Mutational analysis of a minibinder against an Acinetobacter modestus DUF4468 protein

The target is the DUF4468 domain-containing protein from Acinetobacter modestus.

Target sequence: MSNFQKAILICITTLSISACNNPFKNKFEAEFCWAESAKKSEYDVIKQNIDLFAVNAAKKYWTESGLEWTPTETEKVKKMLRYKITNHYVKAVSEDGNSISCGATVNVLINAGTEEKTALSTTSNMVFDLYKSENNTFTTIITENDLIKLKALMNIVSMNDALQNQASEYWNESSKN

Starting binder sequence: MIDADEYKVKKSLPEKGILKGKIVFVQEIIIQGRTAALVMFKDDDGDQDFRIISLKQAEELIN

The predicted pose of the binder on its target:
Amino acid sequence: MSNFQKAILICITTLSISACNNPFKNKFEAEFCWAESAKKSEYDVIKQNIDLFAVNAAKKYWTESGLEWTPTETEKVKKMLRYKITNHYVKAVSEDGNSISCGATVNVLINAGTEEKTALSTTSNMVFDLYKSENNTFTTIITENDLIKLKALMNIVSMNDALQNQASEYWNESSKN
Amino acid sequence: MIDADEYKVKKSLPEKGILKGKIVFVQEIIIQGRTAALVMFKDDDGDQDFRIISLKQAEELIN
């Protein structure tokens, strides 16, 4: 490649670095990882993504079983899921202060159906990348590698009865030893 | 401590139908108030299936 093409790439990189060095008073600081707005954004990103995956997996299972899917089933699936995000920490603050990486513990709880009783739960450490956006807002992104830790579980949400039965059998086998 | 991820099975657990070389997703869960490993995979027909095993068995399965 020519030196001209390398210079173009360097200019693009330099433009990004110059934006990162902007000394705005609105720079992210480490404490932002436990600000209420950051926590809410993280919760919303998790809920929006995982609800969608859970609904899609349940719908696939339901329709492959010959059953009709309605908006009522969508709402039932969403109500089966609860999310708790705790133990927020700073992973990194960008040099320009325009982005921050926040780690947290994400707990997904799956209800036993009609009541708010946890039938199954999992806990994963996740990293959220927060970027300043227009209109004094920010955008929260989670990597696919972190999301897959929760997506896999959503594939079996519709199989909860079978899952509970197998767990009971497992505990009974363990108690005989 | 098992990182939730895909793993290639290194040691068969034939009584559970999990054979060496199979790709599975393994994750720690709490179910019925106790900690176990959930192993998730597609069966031979392409349908979603799973097994609940101990954390120790899961570590032997993937290590």

All structures and binding effects described here are computed estimates that await experimental confirmation.

The first variant combines I30T, Q32D and R34E. In the starting binder, I30 on strand 2 pairs its backbone with target S121, loop residue Q32 hydrogen-bonds to target Q164 and S168, and both Q32 and strand 3 residue R34 rest on target W171. Introducing these mutations lowers the predicted affinity. D32 touches target T118 and W171 but makes none of the former hydrogen bonds, while E34 bonds to target Y170. Leaving Q164 and S168 without their partner may be costly, although the three effects cannot be separated.

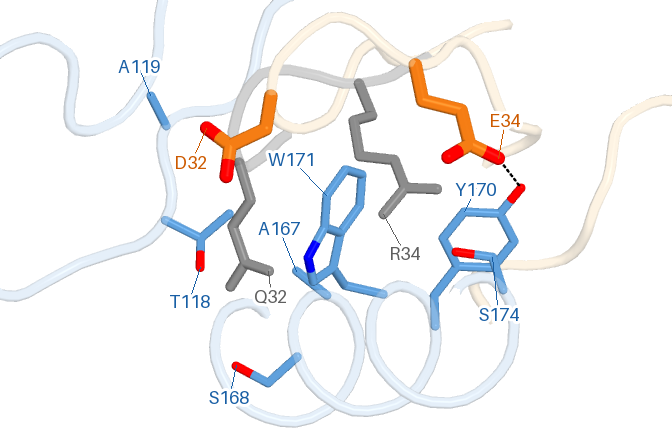
Q32D and R34E near target T118, S168, Y170 and W171, with old side chains in gray, new ones in orange and target residues in blue. Throughout, dashed lines are the polar contacts of just the one model drawn; the text follows the consensus of the predictions, so the two can differ.

The next variant carries I30T alone, at the position whose backbone pairs with target S121. Against the starting design, it wins on predicted affinity and becomes the current lead. The backbone pairing persists, and binder D3 and F25 gain contacts with target K149. Threonine keeps the β-branched shape that suits a strand while being more polar, but the local contacts do not explain the gain. The preceding loss probably arose from Q32D, R34E or both.

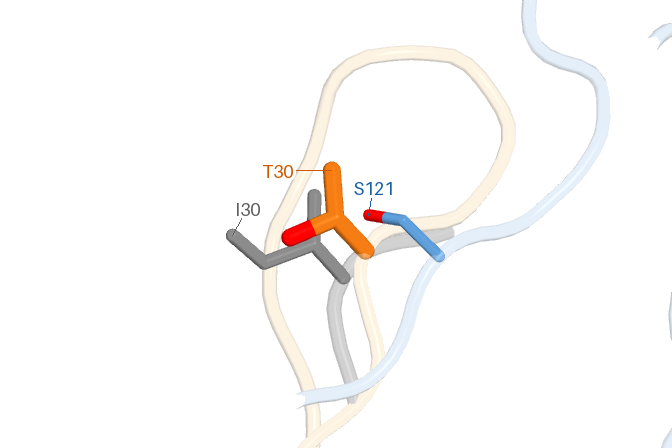
I30T beside target S121.

I31R replaces a strand 2 isoleucine that lies against target L120, L163, Q164 and A167. The mutation is predicted to leave affinity about the same, and it is not retained. R31 hydrogen-bonds to target Q164, S168 and the T118 backbone, lies along W171 and forms a salt bridge with E173. These polar interactions may only offset the lost hydrophobic packing and the cost of desolvating a charge.

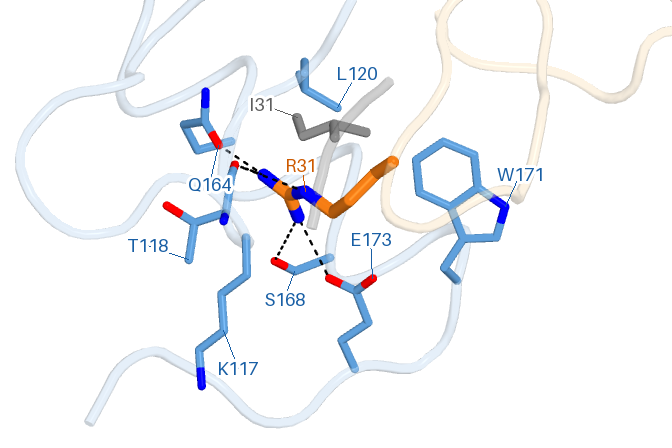
I31R among target T118, L120, Q164, S168, W171 and E173.

F25K and Q32H are tested together. Binder F25, on strand 2, contacts target K149, A152 and L153, while Q32 bonds to target Q164 and S168. The prediction flags a possible large loss of affinity, and the current lead stands. No reliable bound arrangement emerges, so new contacts cannot be assigned. Placing a charge against a largely nonpolar helical patch is a plausible cause, as is disturbing the glutamine's hydrogen bonds.

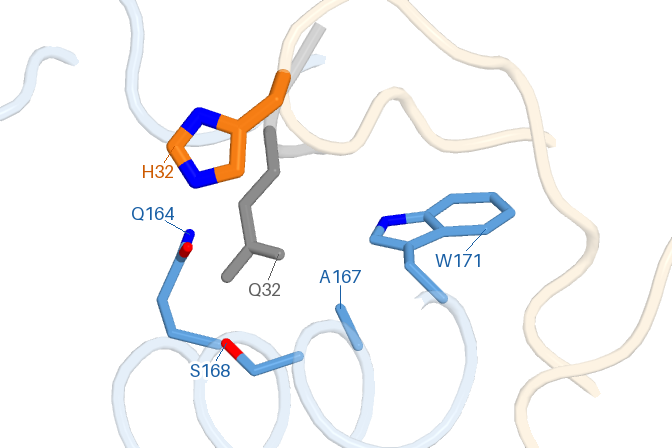
Q32H, overlaid on the earlier design's pose, with target Q164, A167, S168 and W171.

Another variant combines D3E, I31M and S54L. Binder loop residue D3 forms a salt bridge with target K149 and bonds to the N125 backbone, I31 sits between target L120 and the helix bearing L163, and loop residue S54 bonds through its backbone to target Y170. The expected effect on affinity is strongly detrimental, and the variant is set aside. E3 has no lasting contact, M31 meets target L120, Y170 and W171, and L54 touches Y170 and S174 without the hydrogen bond. The added nonpolar contacts apparently fail to replace the lost polar ones.

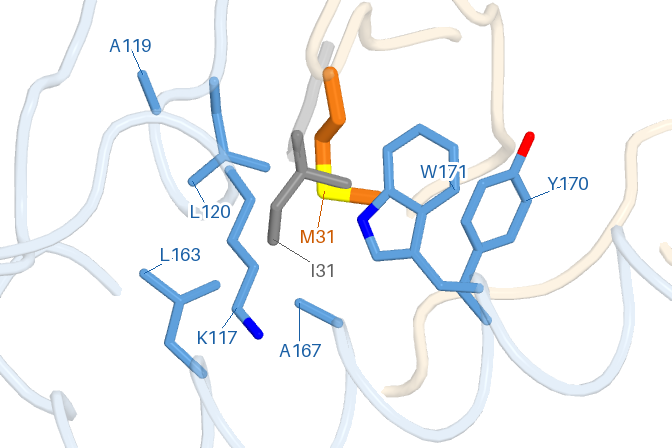
I31M near target L120, L163, A167, Y170 and W171.

Q27I, I31R and R51K are introduced next. On binder strand 2, Q27 hydrogen-bonds to target T122 and the L153 backbone, and I31 contacts target L120, L163, Q164 and A167; R51 on strand 4 has no stable partner. Introducing the three mutations raises the predicted affinity, and all pass into the current lead. I27 rests against target T122 and T123, R31 lies on target W171 and bonds to Q164 and S168, and K51 only grazes target Q166. Because I31R alone was neutral, the gain likely involves one of the other mutations or the combination.

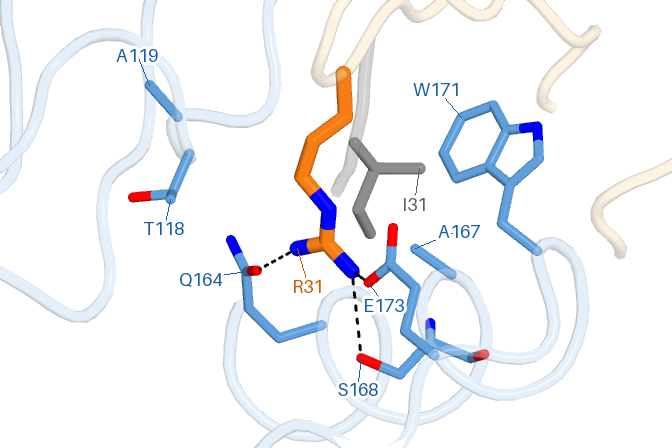
I31R with target T118, A119, Q164, S168 and W171.

R34Y alters the strand 3 arginine that lies against target W171. The mutation severely compromises predicted affinity and is dropped. Y34 still contacts W171, but binder I29 loses target L120, and binder R31 loses target A119 and its hydrogen bond to Q164. A rigid ring may fit here less readily than a flexible, positively charged chain, displacing its neighbors.

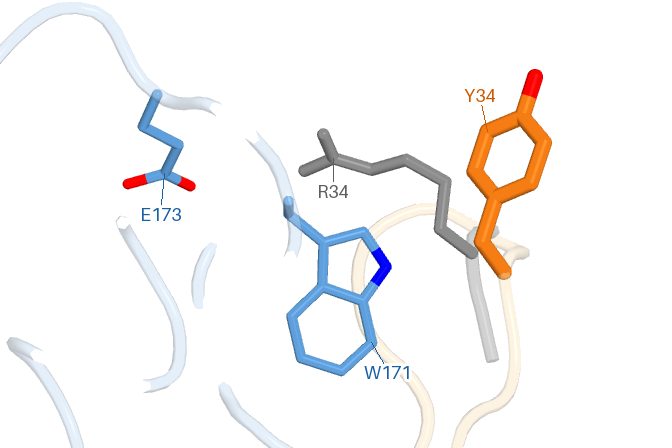
R34Y beside target W171 and E173.

I29N is then paired with R34K. Binder I29, on strand 2, bridges target L120 and W171, and binder R34 also contacts W171. The calculation flags a possible steep fall in affinity, so neither mutation is kept. The variant cannot be placed on the target with confidence. Asparagine is a poor chemical match for leucine and tryptophan, and lysine lacks arginine's flat guanidinium group, so either change could be responsible.

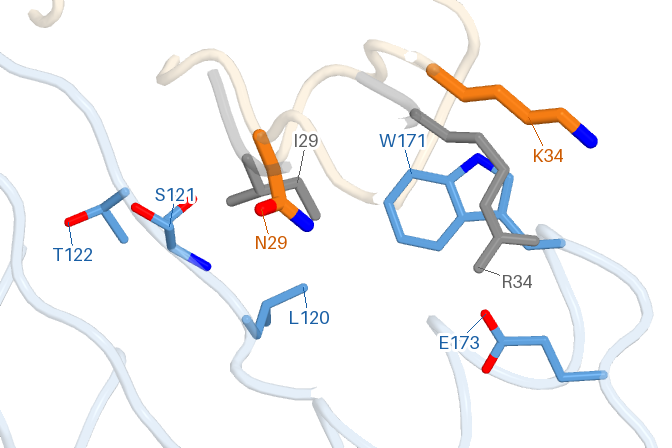
I29N and R34K, overlaid on the earlier design's pose, with target L120, T122, W171 and E173.

The next variant carries F25P, T35I and A36G. Binder F25 covers target I148, K149 and A152, while on strand 3 T35 brushes target W171 and A36 sits against target Y170 and W171. The computed effect on affinity is highly detrimental, and the current lead is unchanged. P25 retains only target A152, and I35 and G36 have marginal contact with W171. Besides offering less surface, proline and glycine both tend to destabilize β-strands, which may weaken the binding sheet.

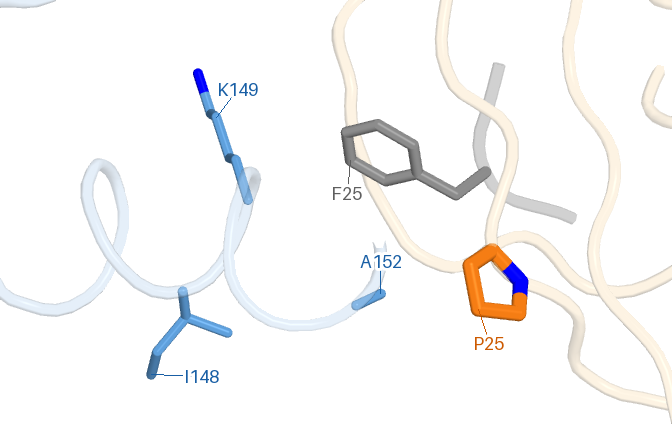
F25P facing target I148, K149 and A152.

R31Q, F50R and I52S are tested as a set. Binder R31 bonds to target Q164 and S168, while F50 and I52 on strand 4 together cover target M159, A162, L163, Q166, A167 and Y170. Introducing these mutations sharply lowers the predicted affinity, and none is carried forward. No dependable model of the complex results. Putting charged and polar side chains against this mostly hydrophobic helix face is a likely cause, although shortening residue 31 may contribute.

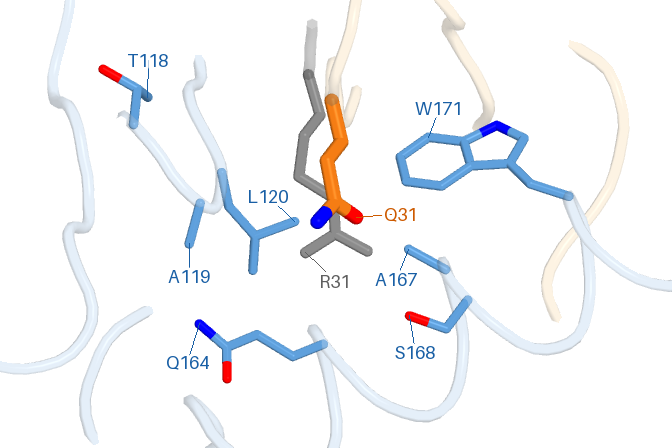
R31Q near target T118, Q164, S168 and W171.

E28A is combined with F50M. Binder E28, on strand 2, pairs its backbone with target T123, and F50 contacts target M159, A162, L163 and Q166. Against the current lead, the variant loses on predicted affinity and is discarded. A28 keeps the backbone pairing, and M50 keeps the nonpolar partners while bonding to target Q166 through its backbone. The contacts say little about the loss; alanine's low strand propensity and methionine's flexibility are both possible causes.

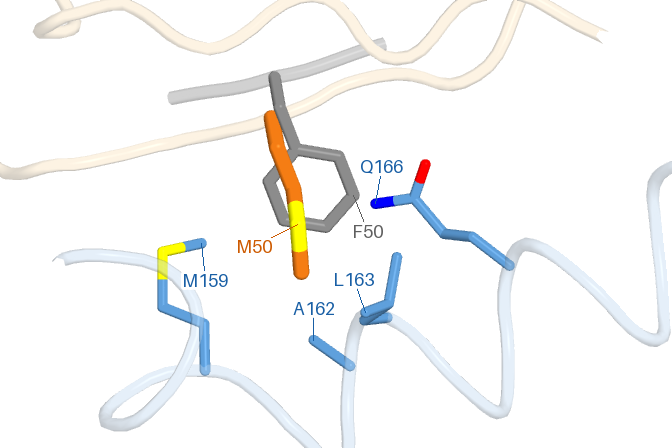
F50M against target M159, A162, L163 and Q166.

F50I alone replaces the same phenylalanine, which lies along the target helix from M159 to Q166. The mutation is predicted to spare affinity without improving it, so the current lead keeps F50. I50 contacts target I156, M159, A162 and L163, and its backbone bonds to Q166. An aromatic ring thus appears dispensable when a branched hydrophobic side chain covers the patch.

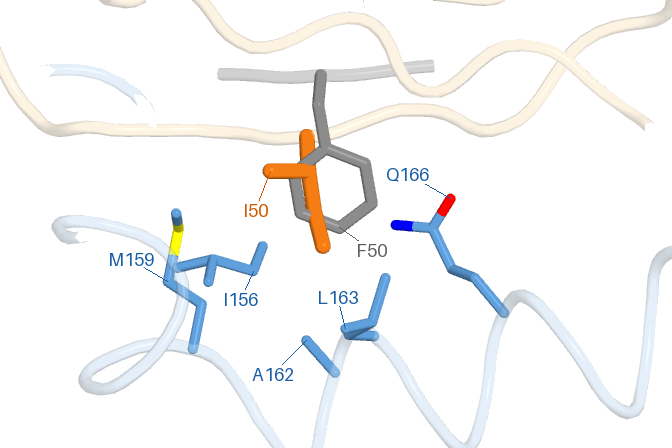
F50I against target I156, M159, A162, L163 and Q166.

I27Q restores the starting glutamine where the binder's isoleucine touches target T122 and T123. The prediction flags a possible loss of affinity, and I27 stays. Q27 contacts only T122 and does not recover its original hydrogen bonds. This suggests that a nonpolar, β-branched residue fits the target strand better, and it supports a role for Q27I in the earlier gain.

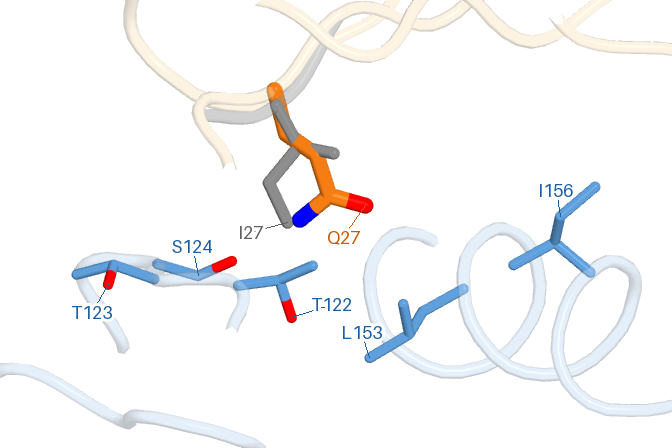
I27Q near target T122, T123, L153 and I156.

F25M and F50N replace two binder phenylalanines, the first on target I148, K149 and A152 and the second on target M159, A162, L163 and Q166. The modelled effect on affinity is severely detrimental, and the variant is not kept. M25 reaches only target I148, while N50 hydrogen-bonds to target Q166 but gives up the nonpolar contacts. Hydrogen bonding seems unable to repay the lost hydrophobic packing, though each mutation's share is unknown.

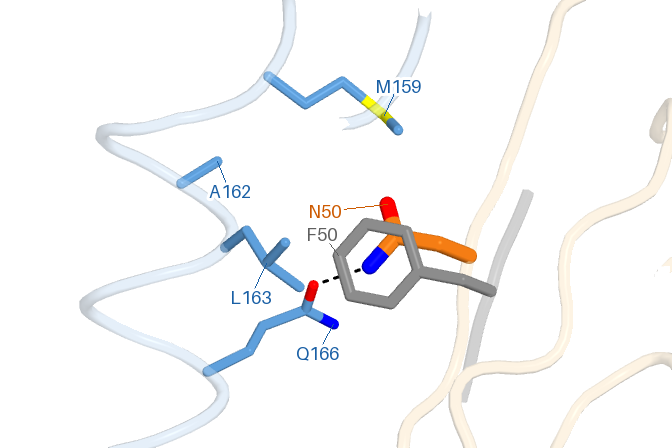
F50N with target M159, A162, L163 and Q166.

E6Q is paired with E28I. Binder E6, on strand 1, touches target I148, and E28 pairs its backbone with target T123. Introducing the pair raises the predicted affinity, and the variant becomes the current lead. Q6 has no persistent contact and I28 keeps the backbone pairing, while binder D5 gains a salt bridge with target K149 and F25 trades target A152 for L153. Isoleucine may steady the pairing strand, and removing two negative charges may also help, but neither mutation is tested alone.

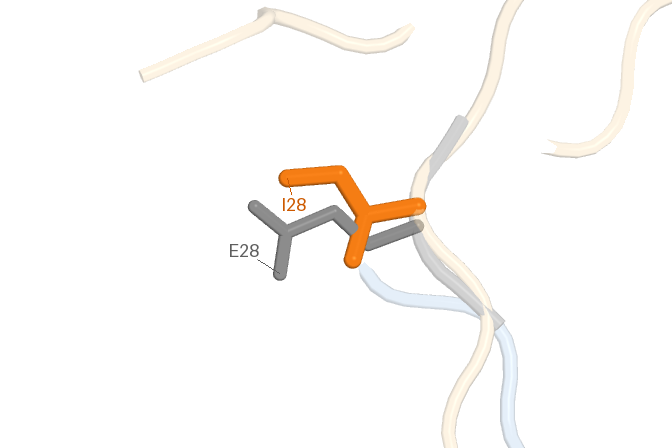
E28I on the binder, with no target residue close enough to be drawn.

M40E and K51R are introduced together. Binder M40, on strand 3, lies against target L153, N155 and I156, whereas K51 only skims target Q166. Against the current lead, the variant loses heavily on predicted affinity and is rejected. E40 bonds to target N155 and touches A152 and I156 but loses L153, and the salt bridge from binder D5 to target K149 disappears. R51 remains peripheral, so a charge in the hydrophobic patch is the likelier explanation, although it is not isolated.

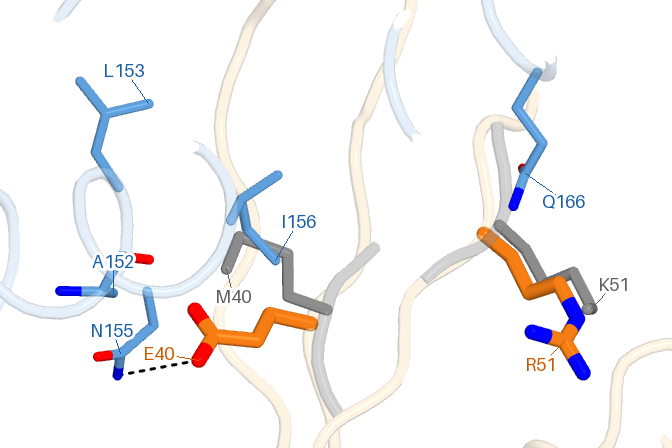
M40E and K51R with target A152, L153, N155, I156 and Q166.

The best design overall carries E6Q, Q27I, E28I, I30T, I31R and R51K. It is predicted to bind far better than the starting design, and its interface is modelled with confidence.

Final binder sequence: MIDADQYKVKKSLPEKGILKGKIVFVIIITRQGRTAALVMFKDDDGDQDFKIISLKQAEELIN

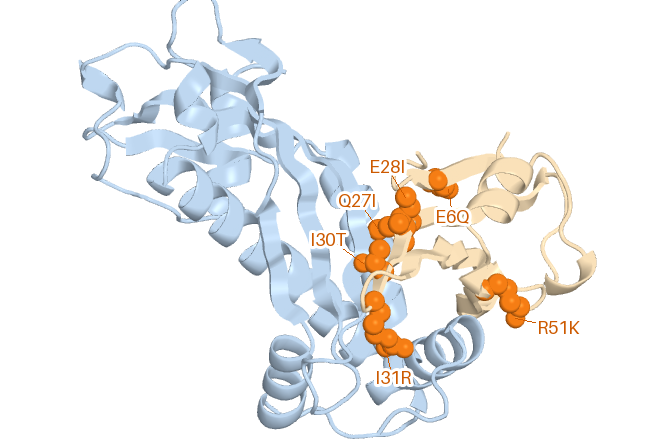
The whole final complex, with the target in pale blue, the binder in pale orange and side chains that differ from the start as orange spheres.

For this target, the predictions favor a binder whose strand 2 pairs with the backbone of target S121 and T123, with β-branched residues at binder positions 27 to 30. They also favor a hydrophobic sheet face against the target's helical surface: binder F25 and M40 near target L153, phenylalanine or isoleucine at position 50 against target M159 and L163, and I52 against target A167 and Y170. Around target W171, the preferred arrangement is nonpolar I29, small A36 and arginines at 31 and 34, both of which form salt bridges with target E173 in the final model. Target Q164 and S168 have a hydrogen-bonding partner in the favored designs, initially binder Q32 and finally R31.

The predictions disfavor tyrosine at binder position 34 and a return to glutamine at 27. On the less direct evidence of combined mutations, they also argue against charged or polar side chains at 25, 29, 40, 50 and 52, and against proline or glycine within the binding strands.